Mutating a minibinder against a Saccharomonospora protein

The target is a putative transcriptional regulator from Saccharomonospora.

Target sequence: METSQLLKGVLDLAVLAVLRQGDGYGYDVLRRLRQSGLDEVGDASVYGTLRRLYKAGLLTTYVVASEEGPHRKYYGLNDLGRARLTESATTWRGFAATMERLLGEDP

Starting binder: EEEEEEEEEEELLENIEDLEEVVEDFLYDFMSGEKGKSKEEFEKIVEELAEENDASSEDKEKLMEKFEELWEMLQ

Every structure and binding effect described here comes from computation rather than measurement.

Step 1. How do p.Glu21Arg and p.Asp29His rate as changes to the starting binder, our first reference?

Result: Very harmful, the prediction says. In the reference, meaning the best design so far, both positions lie on the binder's first helix. Glu21 forms a salt bridge with target Lys73, while Asp29 hydrogen-bonds to target Tyr47 and to the backbone of target Gly26 and Tyr27. The variant cannot be placed reliably on the target, so its contacts are unknown. Giving up these well-matched acidic side chains is a plausible cause, though their effects cannot be separated.

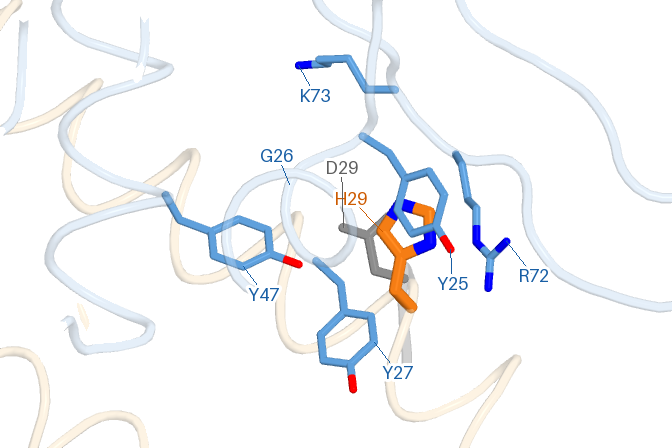
The p.Asp29His variant laid onto the earlier pose, with the old side chain gray, the new one orange and target residues, including Gly26, Tyr27 and Tyr47, blue. In every panel, a dashed line is a polar contact in that particular model; the text goes by what most predictions agree on, which may be fewer bonds.

Step 2. Does pairing p.Leu13Ser with p.Asp29Glu help or harm binding?

Result: It harms predicted binding badly. Binder Leu13 reaches from a loop to lie against target Arg51 and Arg52, whereas serine finds no lasting contact. Binder Glu29 keeps the aspartate's side-chain hydrogen bonds, but nearby binder Asp25 loses touch with target Tyr47 and Tyr75. The longer acid may displace the helix, the missing leucine may loosen the loop, or both.

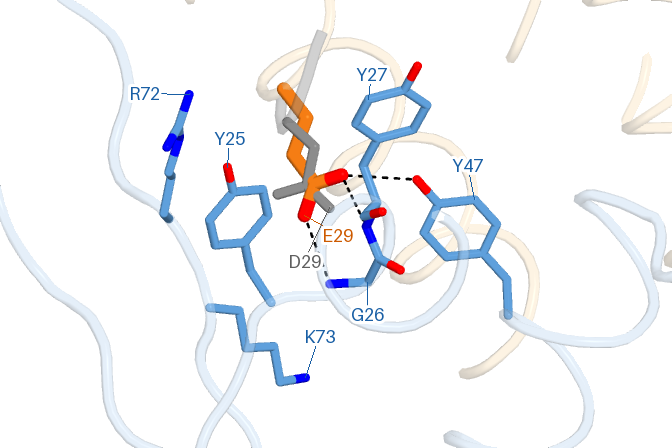
Binder p.Asp29Glu among target Tyr25, Gly26, Tyr27 and Tyr47.

Step 3. How does p.Asp18Gln alter the way the binder recognises the target?

Result: Predicted recognition worsens sharply. Asp18, on the binder's first helix, makes salt bridges with target Arg51 and Lys55. Glutamine still rests against the lysine but has no charge to pair with either. Since this is the only mutation, it suggests that this basic patch needs a negative partner, and that being polar is not enough.

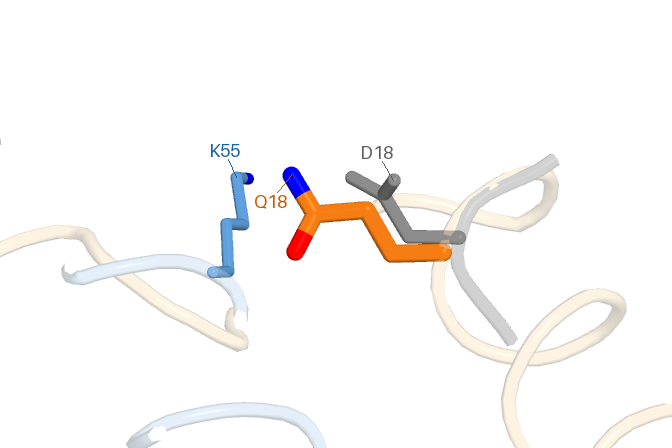
Binder p.Asp18Gln beside target Lys55, with the old binder laid onto the new pose.

Step 4. Is the p.Phe26Met variant going to bind the target worse?

Result: No, it is predicted to bind better. Both side chains extend from the binder's first helix to meet target Tyr47, and the backbone of binder Ser32 now gains a hydrogen bond to target Arg72. Flexible methionine may fit against the tyrosine more easily than a rigid ring does, letting the helix settle. This variant becomes the reference.

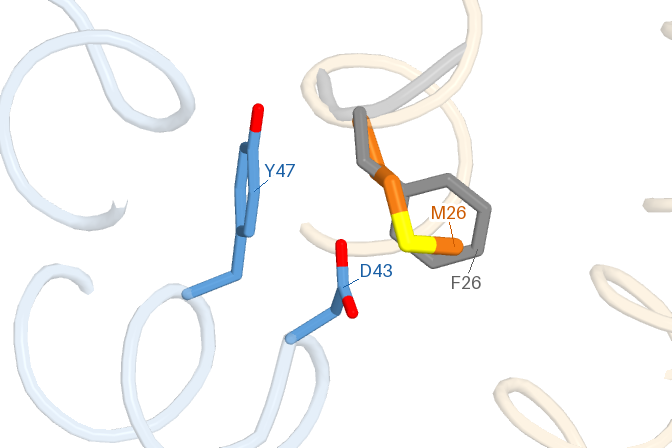
Binder p.Phe26Met with target Asp43 and Tyr47.

Step 5. How does a variant with p.Asn15Leu and p.Ser32Leu bind compared with the reference?

Result: It is expected to bind far more weakly. Binder loop position 15 has no lasting target contact before or after. At the end of the binder's first helix, Leu32 keeps the contacts with target Arg72 and adds packing against target Pro70. However, binder Leu13 and Glu21 come off target Arg51, and Leu13 also leaves target Arg52. These losses may outweigh the gain, but neither mutation can be blamed individually.

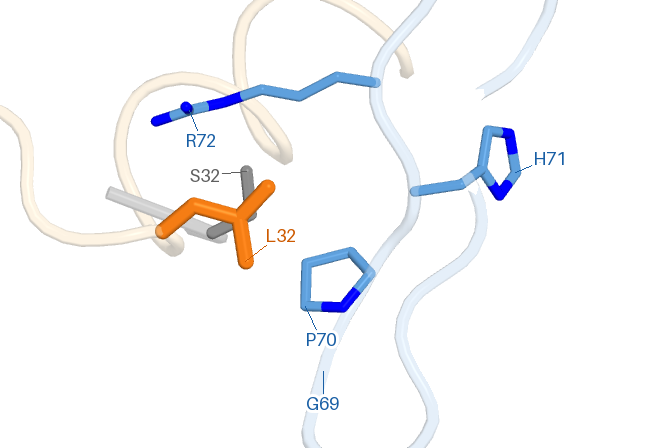
Binder p.Ser32Leu near target Pro70, His71 and Arg72.

Step 6. What does p.Asn53Asp do to the strength of the complex?

Result: It weakens the modelled complex greatly. Asn53, on the binder's second helix, has no regular partner, while aspartate forms a salt bridge with target Arg51. Other contacts appear too, but binder Leu13 and Glu21 lose their packing against that arginine, and the leucine slips off target Arg52. The new charge may be competing for a residue that is already usefully engaged.

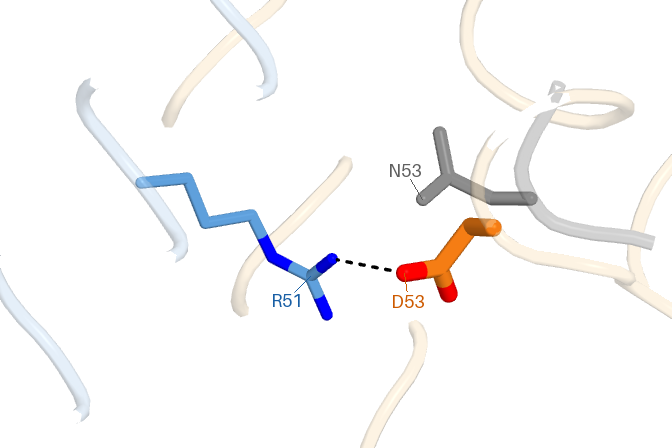
Binder p.Asn53Asp with target Arg51.

Step 7. How does p.Met26Glu rate as a change to the binder?

Result: Very harmful to predicted binding. Glutamate still lies against target Tyr47, but it brings a negative charge close to target Asp43. Binder Asp29 also loses its hydrogen bond to the backbone of target Gly26, and binder Ser32 its backbone bond to target Arg72. Repulsion, along with the cost of partly burying a charge, is the likely explanation.

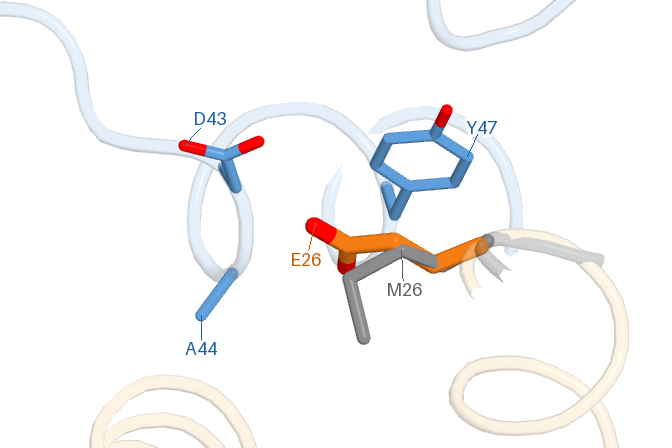
Binder p.Met26Glu beside target Asp43, Ala44 and Tyr47.

Step 8. Do p.Glu34Ala and p.Ile45Val together help or harm?

Result: They harm computed binding. Binder Glu34, in a loop, only grazes target Tyr27, and alanine makes no consistent contact. On the binder's second helix, Val45 meets target Asp43 and Ala44 as isoleucine does. Elsewhere, binder Tyr28 leaves target Pro70 and binder Ser32 loses its backbone bond to target Arg72, so the cost may be indirect.

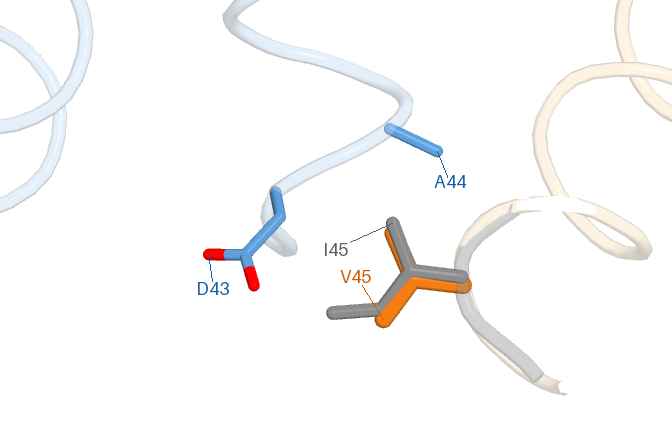
Binder p.Ile45Val with target Asp43 and Ala44.

Step 9. How do p.Phe30Tyr and p.Gly33Ala alter recognition of the target?

Result: Predicted recognition improves. Tyr30, on the binder's first helix, preserves the ring's packing against target Tyr27, and its added hydroxyl hydrogen-bonds to target Asp43. In the following loop, Gly33 only brushes target Arg72, whereas alanine rests on target Tyr27. Either small addition could account for the gain, which comes even though binder Asp25 loses a hydrogen bond to target Tyr75. Both mutations join p.Phe26Met in the new reference.

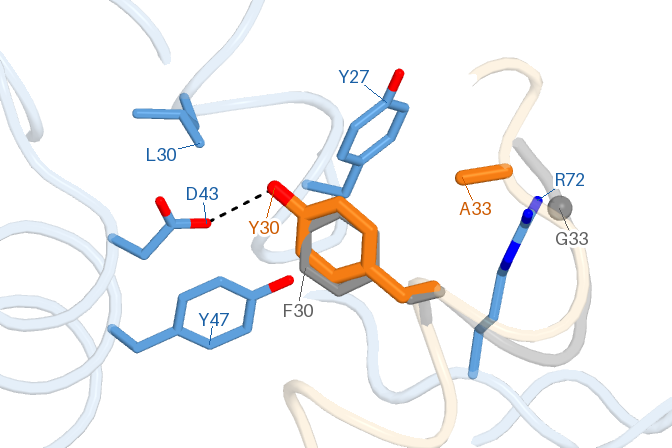
Binder p.Phe30Tyr and p.Gly33Ala near target Tyr27, Asp43 and Arg72.

Step 10. Will a variant carrying p.Asp29Gly and p.Ala33Asp bind worse?

Result: Yes, far worse in the prediction. Glycine removes the carboxylate through which binder Asp29 bonds to target Gly26, Tyr27 and Tyr47. Binder Asp33 trades alanine's packing on target Tyr27 for a hydrogen bond to target Tyr25 and a salt bridge with target Arg72. An acid in this new location apparently cannot replace what is lost.

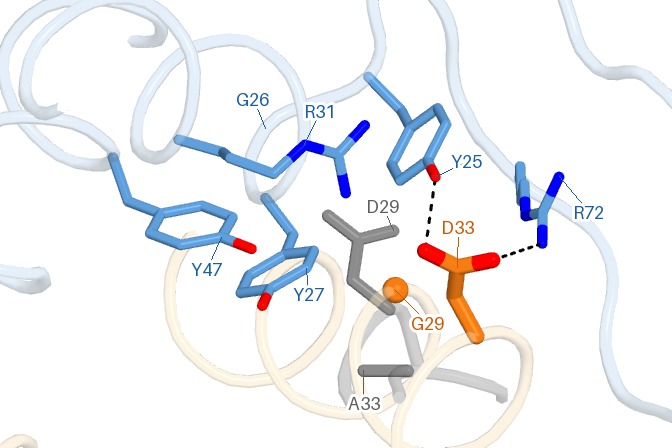
Binder p.Asp29Gly and p.Ala33Asp among target Tyr25, Gly26, Tyr27, Tyr47 and Arg72.

Step 11. How does binding with p.Glu20Met and p.Tyr28Lys compare with the reference?

Result: It is predicted to be about the same. Both sites are on the binder's first helix, where position 20 stays out of regular contact. Tyr28 lies against target Pro70 and His71, and lysine keeps only the proline contact. Its long carbon chain may be an adequate substitute for the ring. Neither mutation is carried forward.

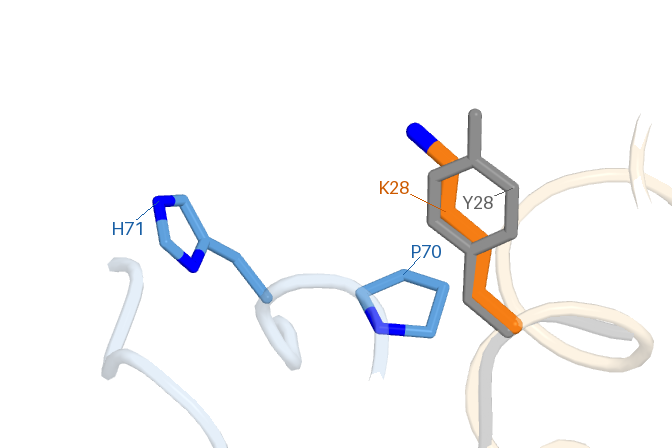
Binder p.Tyr28Lys beside target Pro70 and His71.

Step 12. What do p.Met26Ile and p.Leu49Phe do to the strength of the complex?

Result: They weaken it substantially in the model. Binder Ile26 still meets target Tyr47. On the binder's second helix, Leu49 skims target Ala44 and Gly48, while phenylalanine presses on that alanine. Binder Ile45 then loses target Ala44, and binder Lys37 loses its salt bridge with target Asp43. The bulky ring may crowd its neighbours, or branched isoleucine may fit less well than methionine.

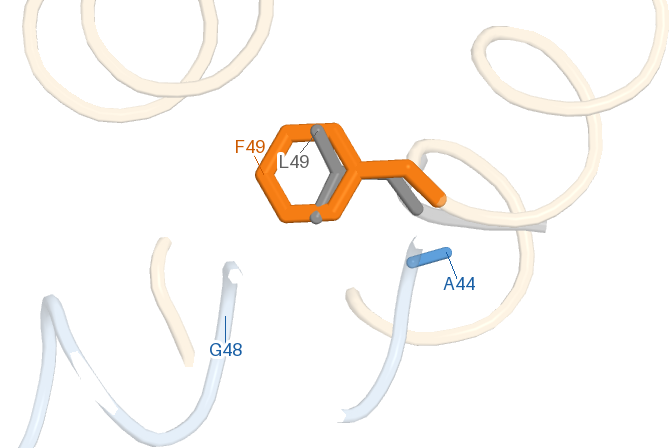
Binder p.Leu49Phe with target Ala44 and Gly48.

Step 13. How does p.Leu49Ala rate as a modification?

Result: Strongly harmful, according to the prediction. Alanine, like leucine, makes only glancing contact with target Ala44, so the local contacts do not explain the drop. Farther away the interface rearranges, with losses that include binder Leu13 against target Arg52 and binder Asp18 against target Lys55. Leucine may be the size needed to support the binder's own helices.

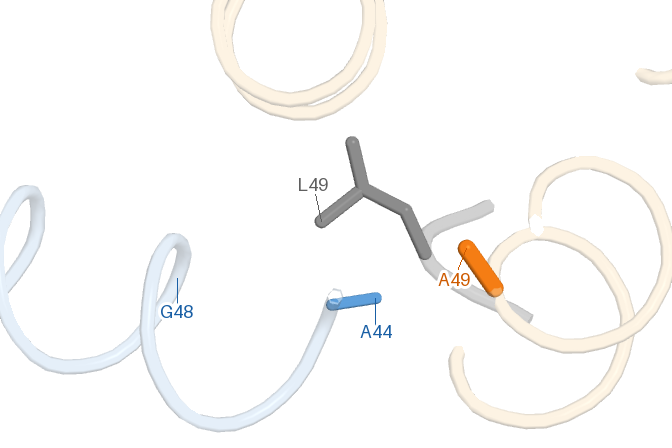
Binder p.Leu49Ala near target Ala44 and Gly48.

Step 14. Does p.Glu3Pro help or harm binding?

Result: Neither, really, as far as the model can tell. Position 3 sits in the binder's acidic N-terminal tail, and neither residue holds on to the target. Binder Leu13 picks up a contact with target Gly48 without evident benefit. Proline is probably tolerated because there is no helix here to disrupt. The reference stays as it is.

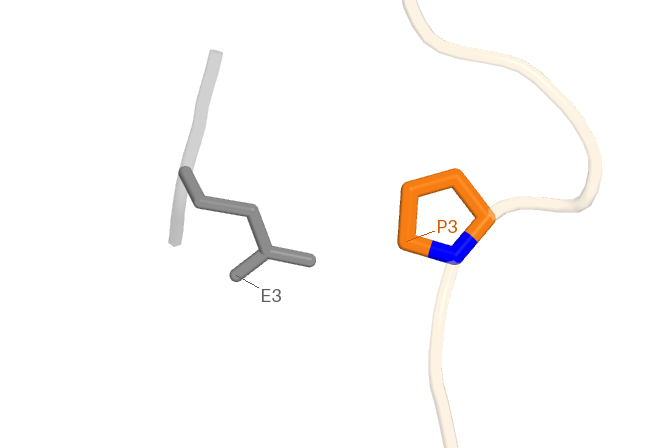
Binder p.Glu3Pro, with the old binder laid onto the new pose and no target residue near enough to draw.

Step 15. How does p.Asp29Gly on its own alter recognition?

Result: Predicted recognition worsens drastically. Glycine only brushes target Tyr25 and Tyr27, and the hydrogen bonds to target Gly26, Tyr27 and Tyr47 disappear. Binder Asp25 also exchanges its salt bridge with target Lys73 for contacts with target Tyr75. This isolates one mutation from step 10 and shows that it suffices for a large loss. Backbone NH groups at the start of a helix are natural partners for a carboxylate, which may be why aspartate suits this site.

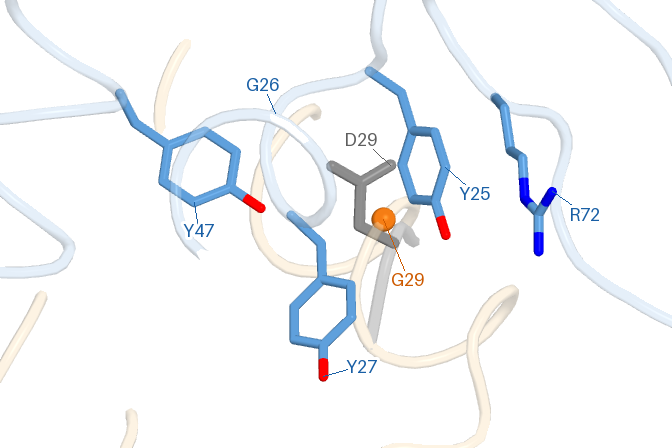
Binder p.Asp29Gly among target Tyr25, Gly26, Tyr27 and Tyr47.

Step 16. Is a variant with p.Asp29Pro and p.Glu34Asp going to bind worse?

Result: Yes, it is expected to bind much worse. Binder Pro29 makes none of the aspartate's hydrogen bonds and scarcely reaches target Tyr47, while binder Asp34 loses a faint contact with target Tyr27. Binder Tyr28 and Ala33 lose their packing as well. Besides removing the carboxylate, proline may distort the helix.

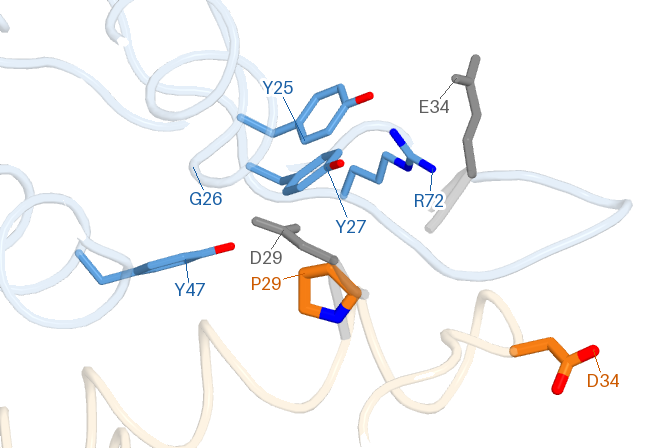
Binder p.Asp29Pro and p.Glu34Asp near target Tyr25, Tyr27, Tyr47 and Arg72.

Step 17. How does a variant with p.Asp18Tyr and p.Met26Val bind relative to the reference?

Result: Far more weakly, by prediction. Binder Tyr18 rests on target Lys55 and hydrogen-bonds to the backbone of target Gly48, but the aspartate's salt bridges are gone, and binder Leu13 leaves target Arg51 and Arg52. Binder Val26 keeps contact with target Tyr47. The lost charge echoes step 3, although the shorter, branched valine may contribute.

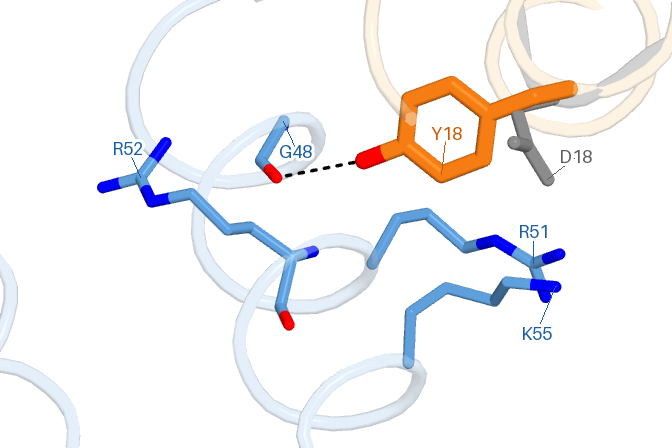
Binder p.Asp18Tyr with target Gly48, Arg51, Arg52 and Lys55.

Step 18. What do p.Ile45His and p.Glu52Asp do to the strength of the complex?

Result: They weaken the predicted complex severely. On the binder's second helix, Asp52 retains the hydrogen bond to target Ser45, while His45 touches target Asp43 but no longer target Ala44. Binder Tyr30 loses its packing on target Tyr27 and its bond to target Asp43. Histidine may disturb this corner of the interface, though the shortened acid cannot be ruled out.

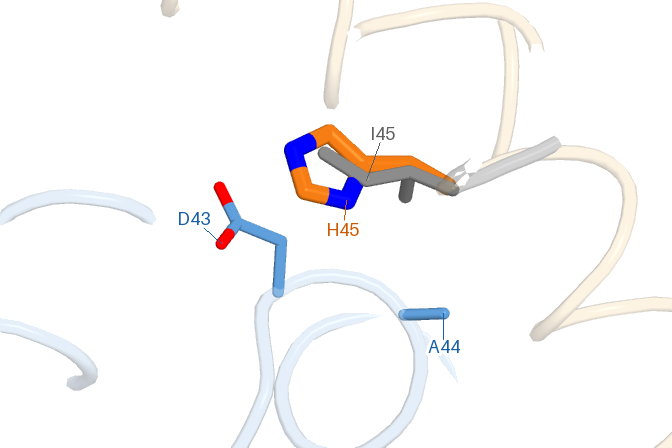
Binder p.Ile45His beside target Asp43 and Ala44.

The best design overall is the reference from step 9, carrying p.Phe26Met, p.Phe30Tyr and p.Gly33Ala. It is predicted to bind far better than the starting binder, and its interface is modelled with confidence.

Final binder: EEEEEEEEEEELLENIEDLEEVVEDMLYDYMSAEKGKSKEEFEKIVEELAEENDASSEDKEKLMEKFEELWEMLQ

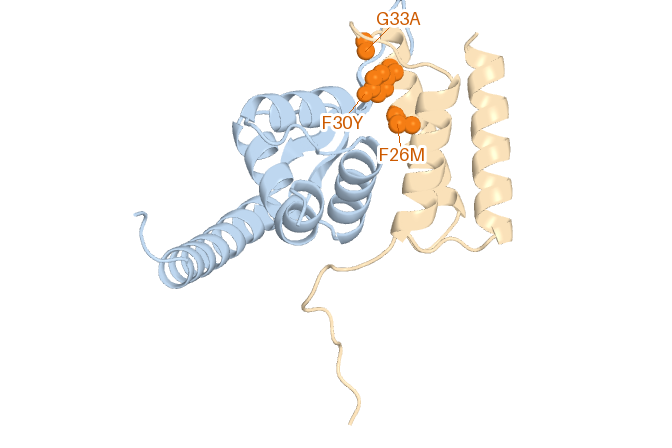
The whole final complex, with the target pale blue, the binder pale orange and the side chains that differ from the start as orange spheres.

For this target, the predictions favor a binder whose first helix puts acids in precise places. Binder Asp29 caps the target backbone at Gly26 and Tyr27, and binder Asp18 pairs with target Arg51 and Lys55. Every variant that replaces either is predicted to fare much worse. Binder Glu21 and Asp25 add salt bridges to target Lys73, though neither is tested alone.

Around these acids, the predictions favor uncharged side chains of well-matched size: flexible binder Met26 against target Tyr47, and the combination of binder Tyr30 and Ala33 against target Tyr27, with the hydroxyl reaching target Asp43. They also favor keeping the binder's hydrophobic Leu13 on target Arg51 and Arg52, and leaving its Ile45 and Leu49 in place. Binder positions 3, 20 and 28 appear more forgiving.

The changes to avoid are a negative charge at binder position 26, next to target Asp43, a rival acid at binder position 53, and a much smaller side chain at binder position 49. A new salt bridge or hydrogen bond often comes with worse predicted binding when existing contacts are lost along the way.